# Design review: a minibinder for PACRG

The target is the PACRG protein from Clupeocephala.

Target sequence: SCAIQVGGFLQLCGRLLQVDIEKLDYYHYLPLFFDGLCETEHPYEFFARQGIHDMLEHGGSKILPTVPQLIIPIKNALNTRNRQVICTTLKVLQHLVVSGEMVGEALVPYYRQILPILNIFKNINNPS

Starting binder: PPSEEARELLAEMESSDDPEELAERLAALLQYYYGAPRELFEEFSEESRRRVERIVRRLKERRR

Backbone model:
Amino acid sequence: SCAIQVGGFLQLCGRLLQVDIEKLDYYHYLPLFFDGLCETEHPYEFFARQGIHDMLEHGGSKILPTVPQLIIPIKNALNTRNRQVICTTLKVLQHLVVSGEMVGEALVPYYRQILPILNIFKNINNPS
Amino acid sequence: PPSEEARELLAEMESSDDPEELAERLAALLQYYYGAPRELFEEFSEESRRRVERIVRRLKERRR
């Protein structure tokens, strides 16, 4: 589940503040940040959103090879039945799609795994 | 590479807190820019599919 990676994610956030984003190993770190999408409490929720935003803004061609590793974290976040997590994940997906050349096309084989989940959210987006 | 229209769509999505609206706009982006076939969205309601089509049409009309 999403919680299993929290300790490693927090340690990573601390290291990210001390390390140049351009020097990060995106293949290892971008999926770890995506594991943080299911977090709902400060500061983890903020660090996941901000870290992903920064890596997608600065990643360039390094983003494309990571795409297959991002699918499971995205599916897990969309299955949380949490409105905030779902909205954040959808905004991240939007950013991911436009973050680099061919990234949207690389997602095509996986859309069937991701997009049908969105209909389920209609039943849980109104708890009261 | 994203056009100005795609960036405007992104800005609109940043202000939304409605997961249905976000999913519909993402679907439109994928169809317009990345060739996602409509069959991937068969599980969306008829109303949602209509809204996605309107967004895609808007994107096509703003290609200037």
């Amino acid at each position: 589940s999403c919680a299993i990676q929290v300790g490693g994610f927090l340690q990573l956030c601390g290291r990210l503040l001390q390390v140049d984003i351009e020097k990060l190993d995106y293949y290892h770190y971008l999926p770890l940040f995506f594991d943080g999408l299911c977090e709902t409490e400060h500061p983890y929720e903020f660090f996941a959103r901000q870290g992903i935003h920064d890596m997608l803004e600065h990643g360039g061609s390094k983003i494309l090879p990571t795409v297959p590793q991002l699918i499971i974290p995205i599916k897990n976040a969309l299955n949380t039945r949490n409105r905030q997590v779902i909205c954040t994940t959808l905004k991240v997906l939007q950013h991911l799609v436009v973050s680099g050349e061919m990234v949207g096309e690389a997602l095509v084989p996986y859309y069937r795994q991701i997009l049908p989940i969105l209909n389920i959210f209609k039943n849980i987006n109104n708890p009261s | 590479p994203p056009s100005e229209e795609a960036r405007e769509l992104l800005a609109e999505m940043e202000s939304s807190d409605d997961p249905e609206e976000l999913a519909e706009r993402l679907a439109a982006l994928l169809q317009y820019y990345y060739g996602a076939p409509r069959e991937l969205f068969e599980e969306f309601s008829e109303e949602s599919r209509r809204r996605v089509e309107r967004i895609v049409r808007r994107l096509k009309e703003r290609r200037r």

All structures and effects described here are computed predictions, not measurements, and may not reflect real binding.

## Step 1: Pro19Tyr

The binder bearing Pro19Tyr is predicted to engage the target less tightly than the reference, the best design so far, which here is the starting sequence. Pro19, at the start of binder helix 2, rests against target Arg83 and Cys87. The tyrosine variant has no reliable bound structure, so poor accommodation of its large ring is only a possible explanation.

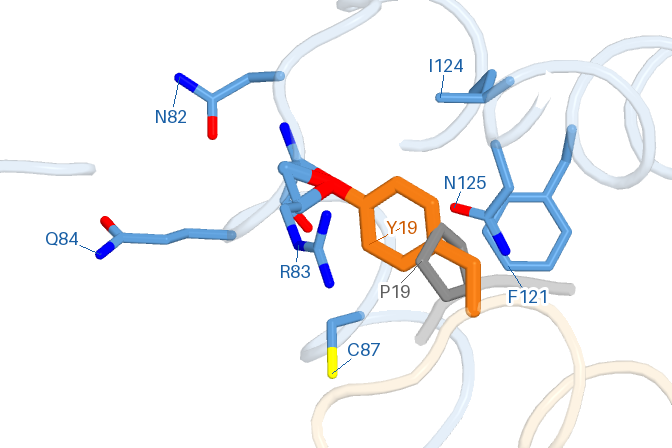
Pro19Tyr near target Arg83, Cys87 and Phe121, with the old side chain gray, the new one orange and target residues blue. Dashes in these pictures mark polar contacts in a single prediction; the text goes by what most predictions agree on, which may be fewer bonds.

## Step 2: Pro19Lys

Pro19Lys versus the reference: the advantage in predicted binding goes to the reference. Again the binder cannot be placed with confidence. Lysine might be repelled by target Arg83, but the loss of proline's compact, rigid ring would account for both this result and the tyrosine's. Pro19 stays.

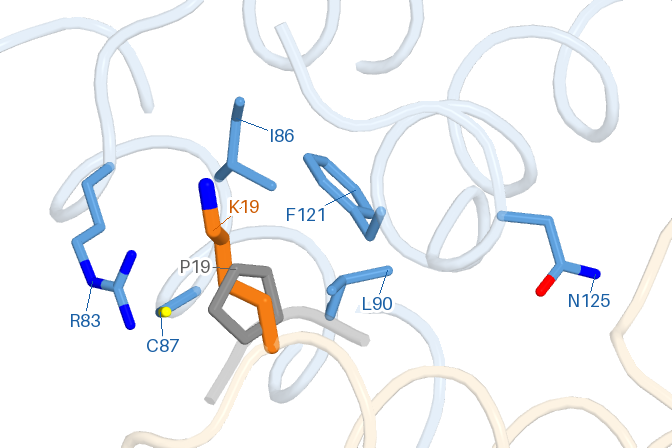
Pro19Lys beside target Arg83, Ile86 and Cys87.

## Step 3: Ala36Asn

If Ala36Asn were made, binding would be expected to improve greatly. Neither residue, in the loop after binder helix 2, holds a steady contact with the target. Elsewhere, binder Arg25 and Leu29 settle against target Gln94, and binder Tyr33 against target Val98, while binder Leu29, Leu40 and Phe41 leave target Val97, Arg112 and Leu115, respectively.

Asparagine often stabilizes turns and may change how the neighboring helices sit, although the contacts do not establish this. The variant becomes the reference.

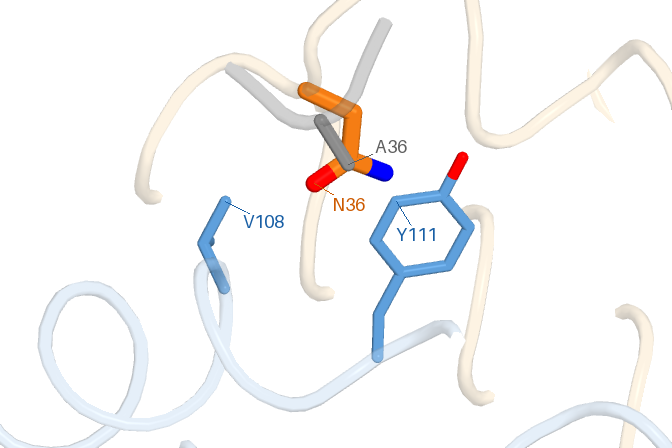
Ala36Asn with target Val108 and Tyr111.

## Step 4: Leu9Ala

Leu9Ala in the binder sharply weakens predicted binding. Leu9, in helix 1, has no lasting target contact, yet the variant yields no dependable complex. The leucine may support the binder's own fold, and it is retained.

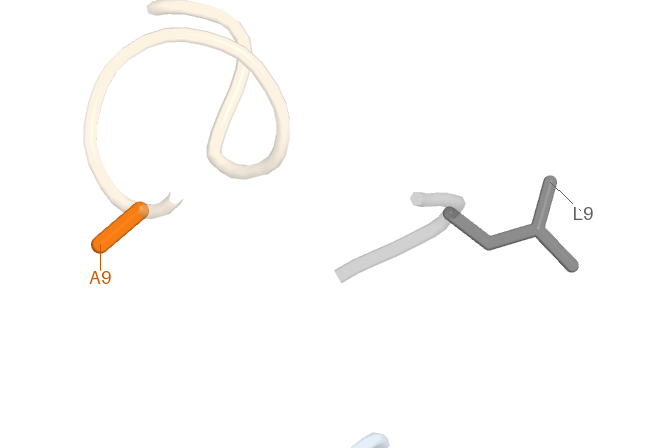
Leu9Ala laid onto the earlier design's pose, with no target residue close enough to draw.

## Step 5: Ser45Ala

Ser45Ala is expected to render the binder far less potent at binding than the reference. Both serine and alanine at this loop position only graze target Lys122, so the contacts do not explain the loss. The hydroxyl may help organize the binder's loop; serine stays.

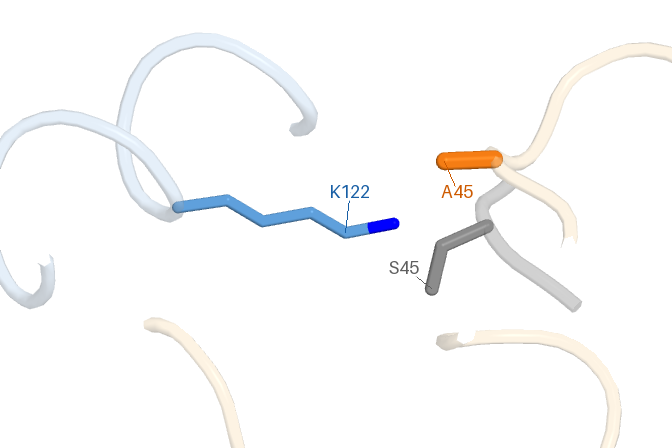
Ser45Ala beside target Lys122.

## Step 6: Asp17Pro

The binder bearing Asp17Pro is modelled as engaging the target much less tightly than the reference does. Asp17, in the loop before binder helix 2, forms a backbone hydrogen bond with target Arg83. The variant's placement is uncertain. Proline restricts backbone angles and lacks an amide hydrogen, so it may distort this loop. The mutation is dropped.

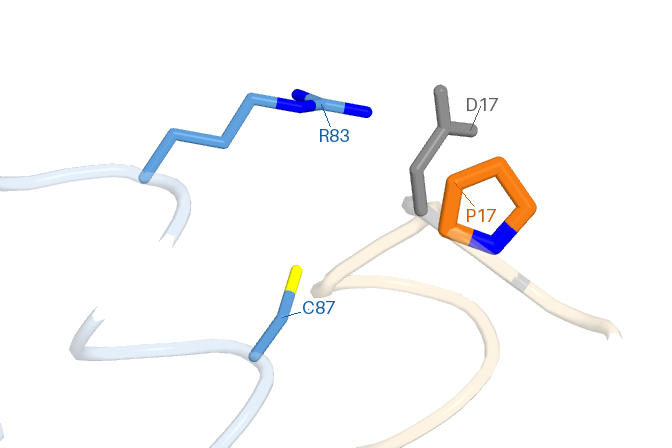
Asp17Pro near target Arg83 and Cys87.

## Step 7: Leu26Lys

Between Leu26Lys and the reference, predicted binding favors the reference by a wide margin. Leu26, midway along binder helix 2, nestles against target Leu93 and Gln94. No trustworthy complex emerges with lysine, plausibly because a charged group is costly to bury where leucine fits.

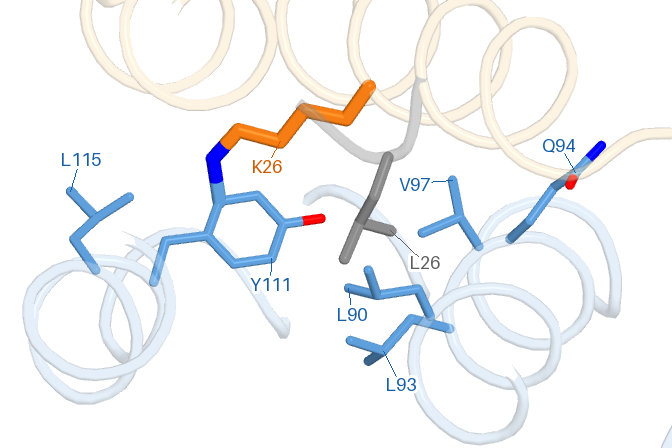
Leu26Lys among target Leu90, Leu93, Gln94 and Val97.

## Step 8: Pro1Leu

If Pro1Leu were made, predicted binding would be severely compromised. The binder's first residue brushes target Glu57, Val98 and Ser99 as proline, and Val98 and Gly100 as leucine. Farther away, binder Arg25 loses its packing against target Gln94, while binder Leu29 regains target Val97. This partly reverses the shift in step 3 and may signal altered seating, but the faint local contacts explain little. Pro1 stays.

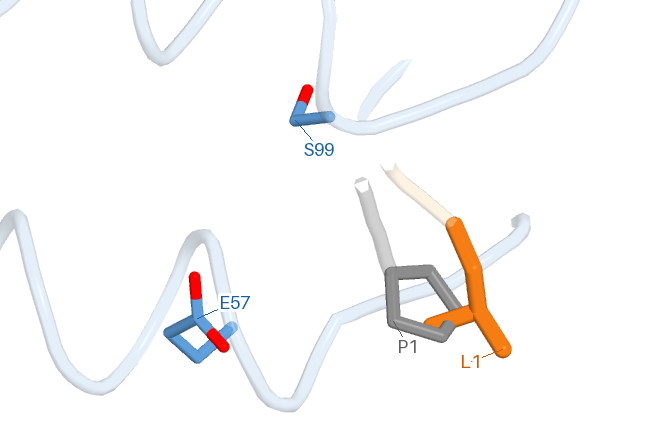
Pro1Leu near target Glu57 and Ser99.

## Step 9: Arg25Gln

Arg25Gln in the binder strengthens computed binding. Where arginine in helix 2 simply leans on target Gln94, glutamine forms a hydrogen bond with it. Binder Glu39 also gains packing and a salt bridge with target Arg112. An amide can both donate and accept hydrogen bonds, which may make it the better partner for Gln94, though the distant gains could contribute too. This variant is the new reference.

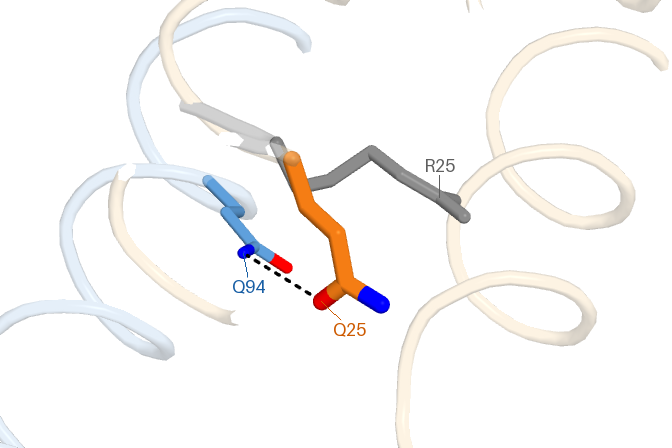
Arg25Gln beside target Gln94.

## Step 10: Leu26Gln

Leu26Gln is predicted to leave the binder far less potent at binding than the reference. Leucine's contacts with target Leu93 and Gln94 give way to a complex too uncertain to interpret. Glutamine is neutral, so charge alone cannot explain this position's sensitivity. The mutation is discarded.

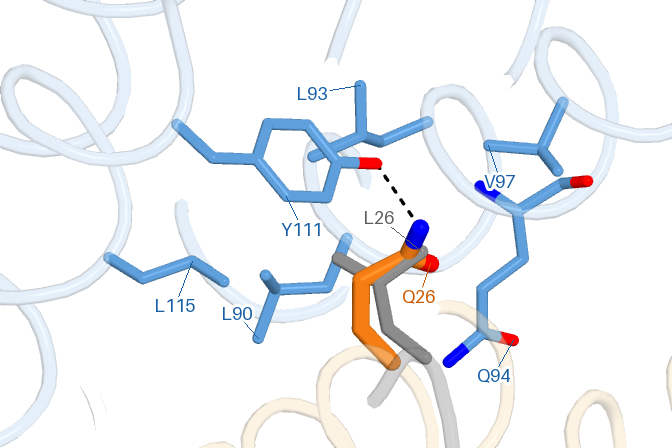
Leu26Gln among target Leu93, Gln94, Tyr111 and Leu115.

## Step 11: Asp18Ala

The binder bearing Asp18Ala is expected to hold the target much less tightly than the reference does. Binder Asp18 makes only glancing contact with target Arg83 and Cys87, and the alanine variant finds no convincing bound position. Aspartate just ahead of a helix often caps it, so its role may be structural. It is kept.

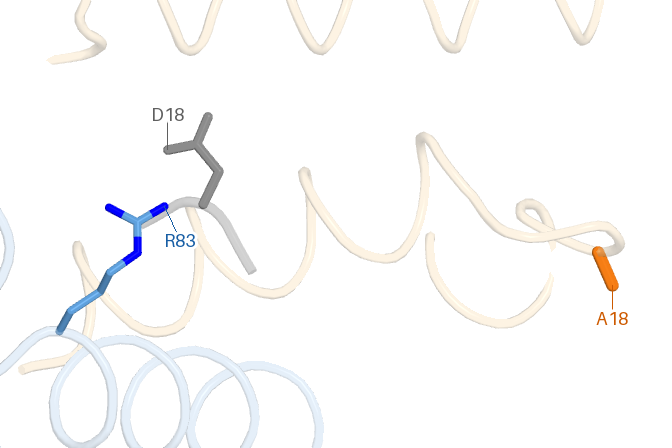
Asp18Ala laid onto the earlier design's pose, near target Arg83.

## Step 12: Leu26Met

Leu26Met versus the reference: a large advantage to the reference in predicted binding. Even with a hydrophobic replacement for the leucine facing target Leu93 and Gln94, the binder cannot be reliably positioned. Together, the lysine, glutamine and methionine results suggest that leucine's branched shape matters here. Leu26 stays.

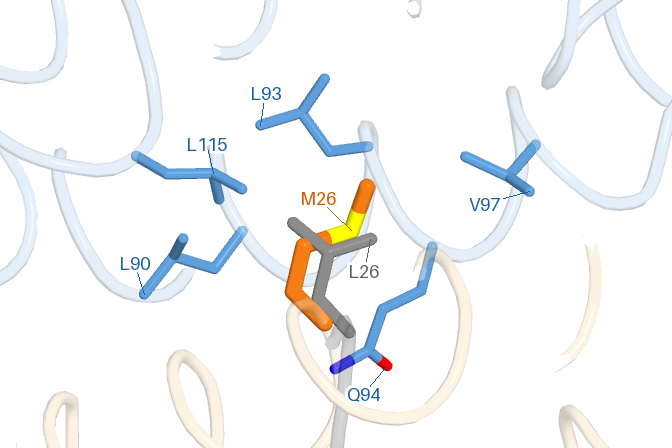
Leu26Met among target Leu90, Leu93, Gln94 and Val97.

## Step 13: Glu20Trp

If Glu20Trp were made, predicted binding would be essentially untouched. Glu20, early in binder helix 2, skims target Phe121, whereas tryptophan lies against target Leu118. Binder Gln25 and Leu30 add packing with target Gln94 and Gly104, respectively, but binder Glu39 loses its salt bridge to target Arg112. These changes may offset each other, and the reference stands.

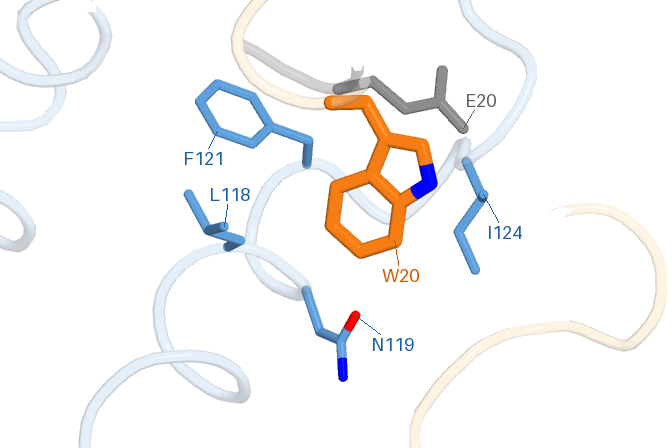
Glu20Trp near target Leu118 and Phe121.

## Step 14: Tyr34Glu

Tyr34Glu in the binder weakens modelled binding. Tyr34, at the end of helix 2, covers target Gly104 and Glu105 and hydrogen bonds to the backbone of both. Glutamate keeps the packing and the bond to Glu105, but brings two negative charges together, a likely penalty. Binder Glu43 gains a hydrogen bond to target Asn119, while binder Pro2 and Glu39 lose packing with target Glu57 and Arg112, respectively. Tyrosine is retained.

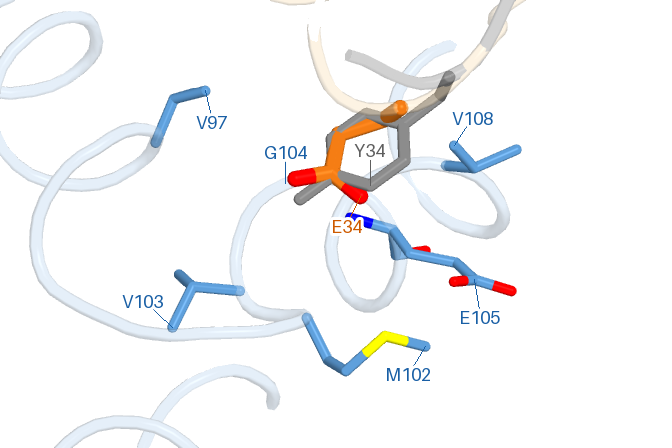
Tyr34Glu beside target Val97, Gly104 and Glu105.

## Step 15: Ala23Phe

Ala23Phe is expected to leave the binder about as potent at binding as the reference. Ala23, in binder helix 2, scarcely reaches target Leu90 and Leu118; phenylalanine sits against Leu118. Binder Tyr33, Tyr34 and Glu43 gain contacts with target Val97, Val108 and Asn119, respectively, and binder Pro2 loses target Glu57. The ring appears to fit without a net benefit and is not carried forward.

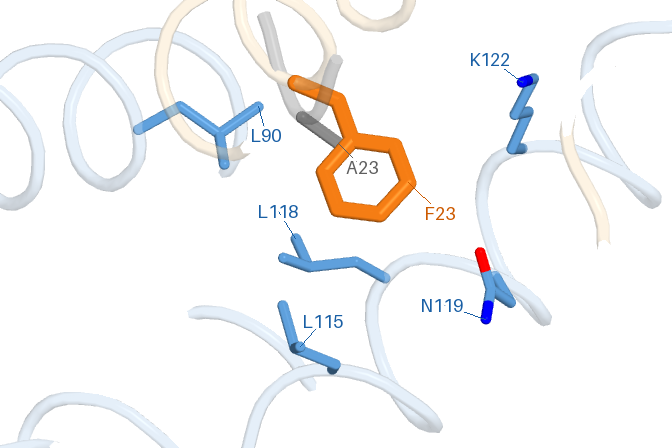
Ala23Phe near target Leu90, Leu115 and Leu118.

## Step 16: Leu30Gln

The binder bearing Leu30Gln is predicted to engage the target more tightly than the reference does. Leu30, in binder helix 2, contacts target Val97. Glutamine instead lies against target Gly104 and Tyr111, hydrogen bonding to the Gly104 backbone and to Tyr111. Binder Tyr34 now meets target Val97 and adds hydrogen bonds to the backbone of target Gly100 and Met102. The amide probably satisfies polar groups that leucine cannot, and the mutation is kept.

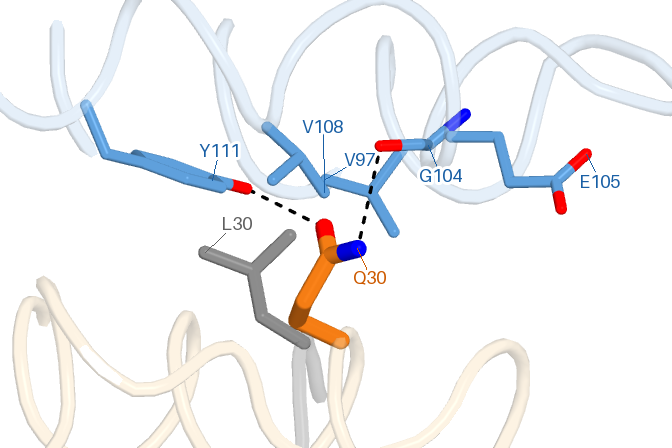
Leu30Gln among target Val97, Gly104 and Tyr111.

## The resulting design

The best design overall carries Arg25Gln+Leu30Gln+Ala36Asn. It is predicted to bind far better than the starting binder, and its interface is modelled with confidence.

Final binder: PPSEEARELLAEMESSDDPEELAEQLAALQQYYYGNPRELFEEFSEESRRRVERIVRRLKERRR

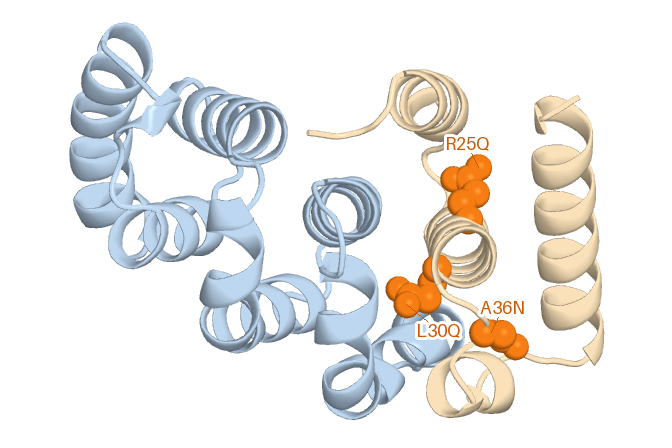
The whole final complex, with the target pale blue, the binder pale orange and the side chains of Arg25Gln+Leu30Gln+Ala36Asn as orange spheres.

## What this target wants from a binder

The predictions favor an interface carried mainly by binder helix 2: a compact proline at 19 against target Arg83 and Cys87, and leucine at 26 against target Leu93 and Gln94. Binder Leu10 and Leu22 add packing, though neither is tested. Nearby, the predictions favor neutral hydrogen-bonding side chains: glutamine at 25 for target Gln94, glutamine at 30 for target Gly104 and Tyr111, and tyrosine at 34 for the target backbone from Gly100 to Gly104.

They also favor binder Asn36 and keeping Pro1, Leu9, Asp18 and Ser45, despite little or no direct contact. They disfavor tyrosine or lysine at binder position 19, proline at 17, a negative charge facing target Glu105, and every tested replacement of binder Leu26, even methionine. Aromatic bulk at binder position 20 or 23 is tolerated but brings no clear predicted gain.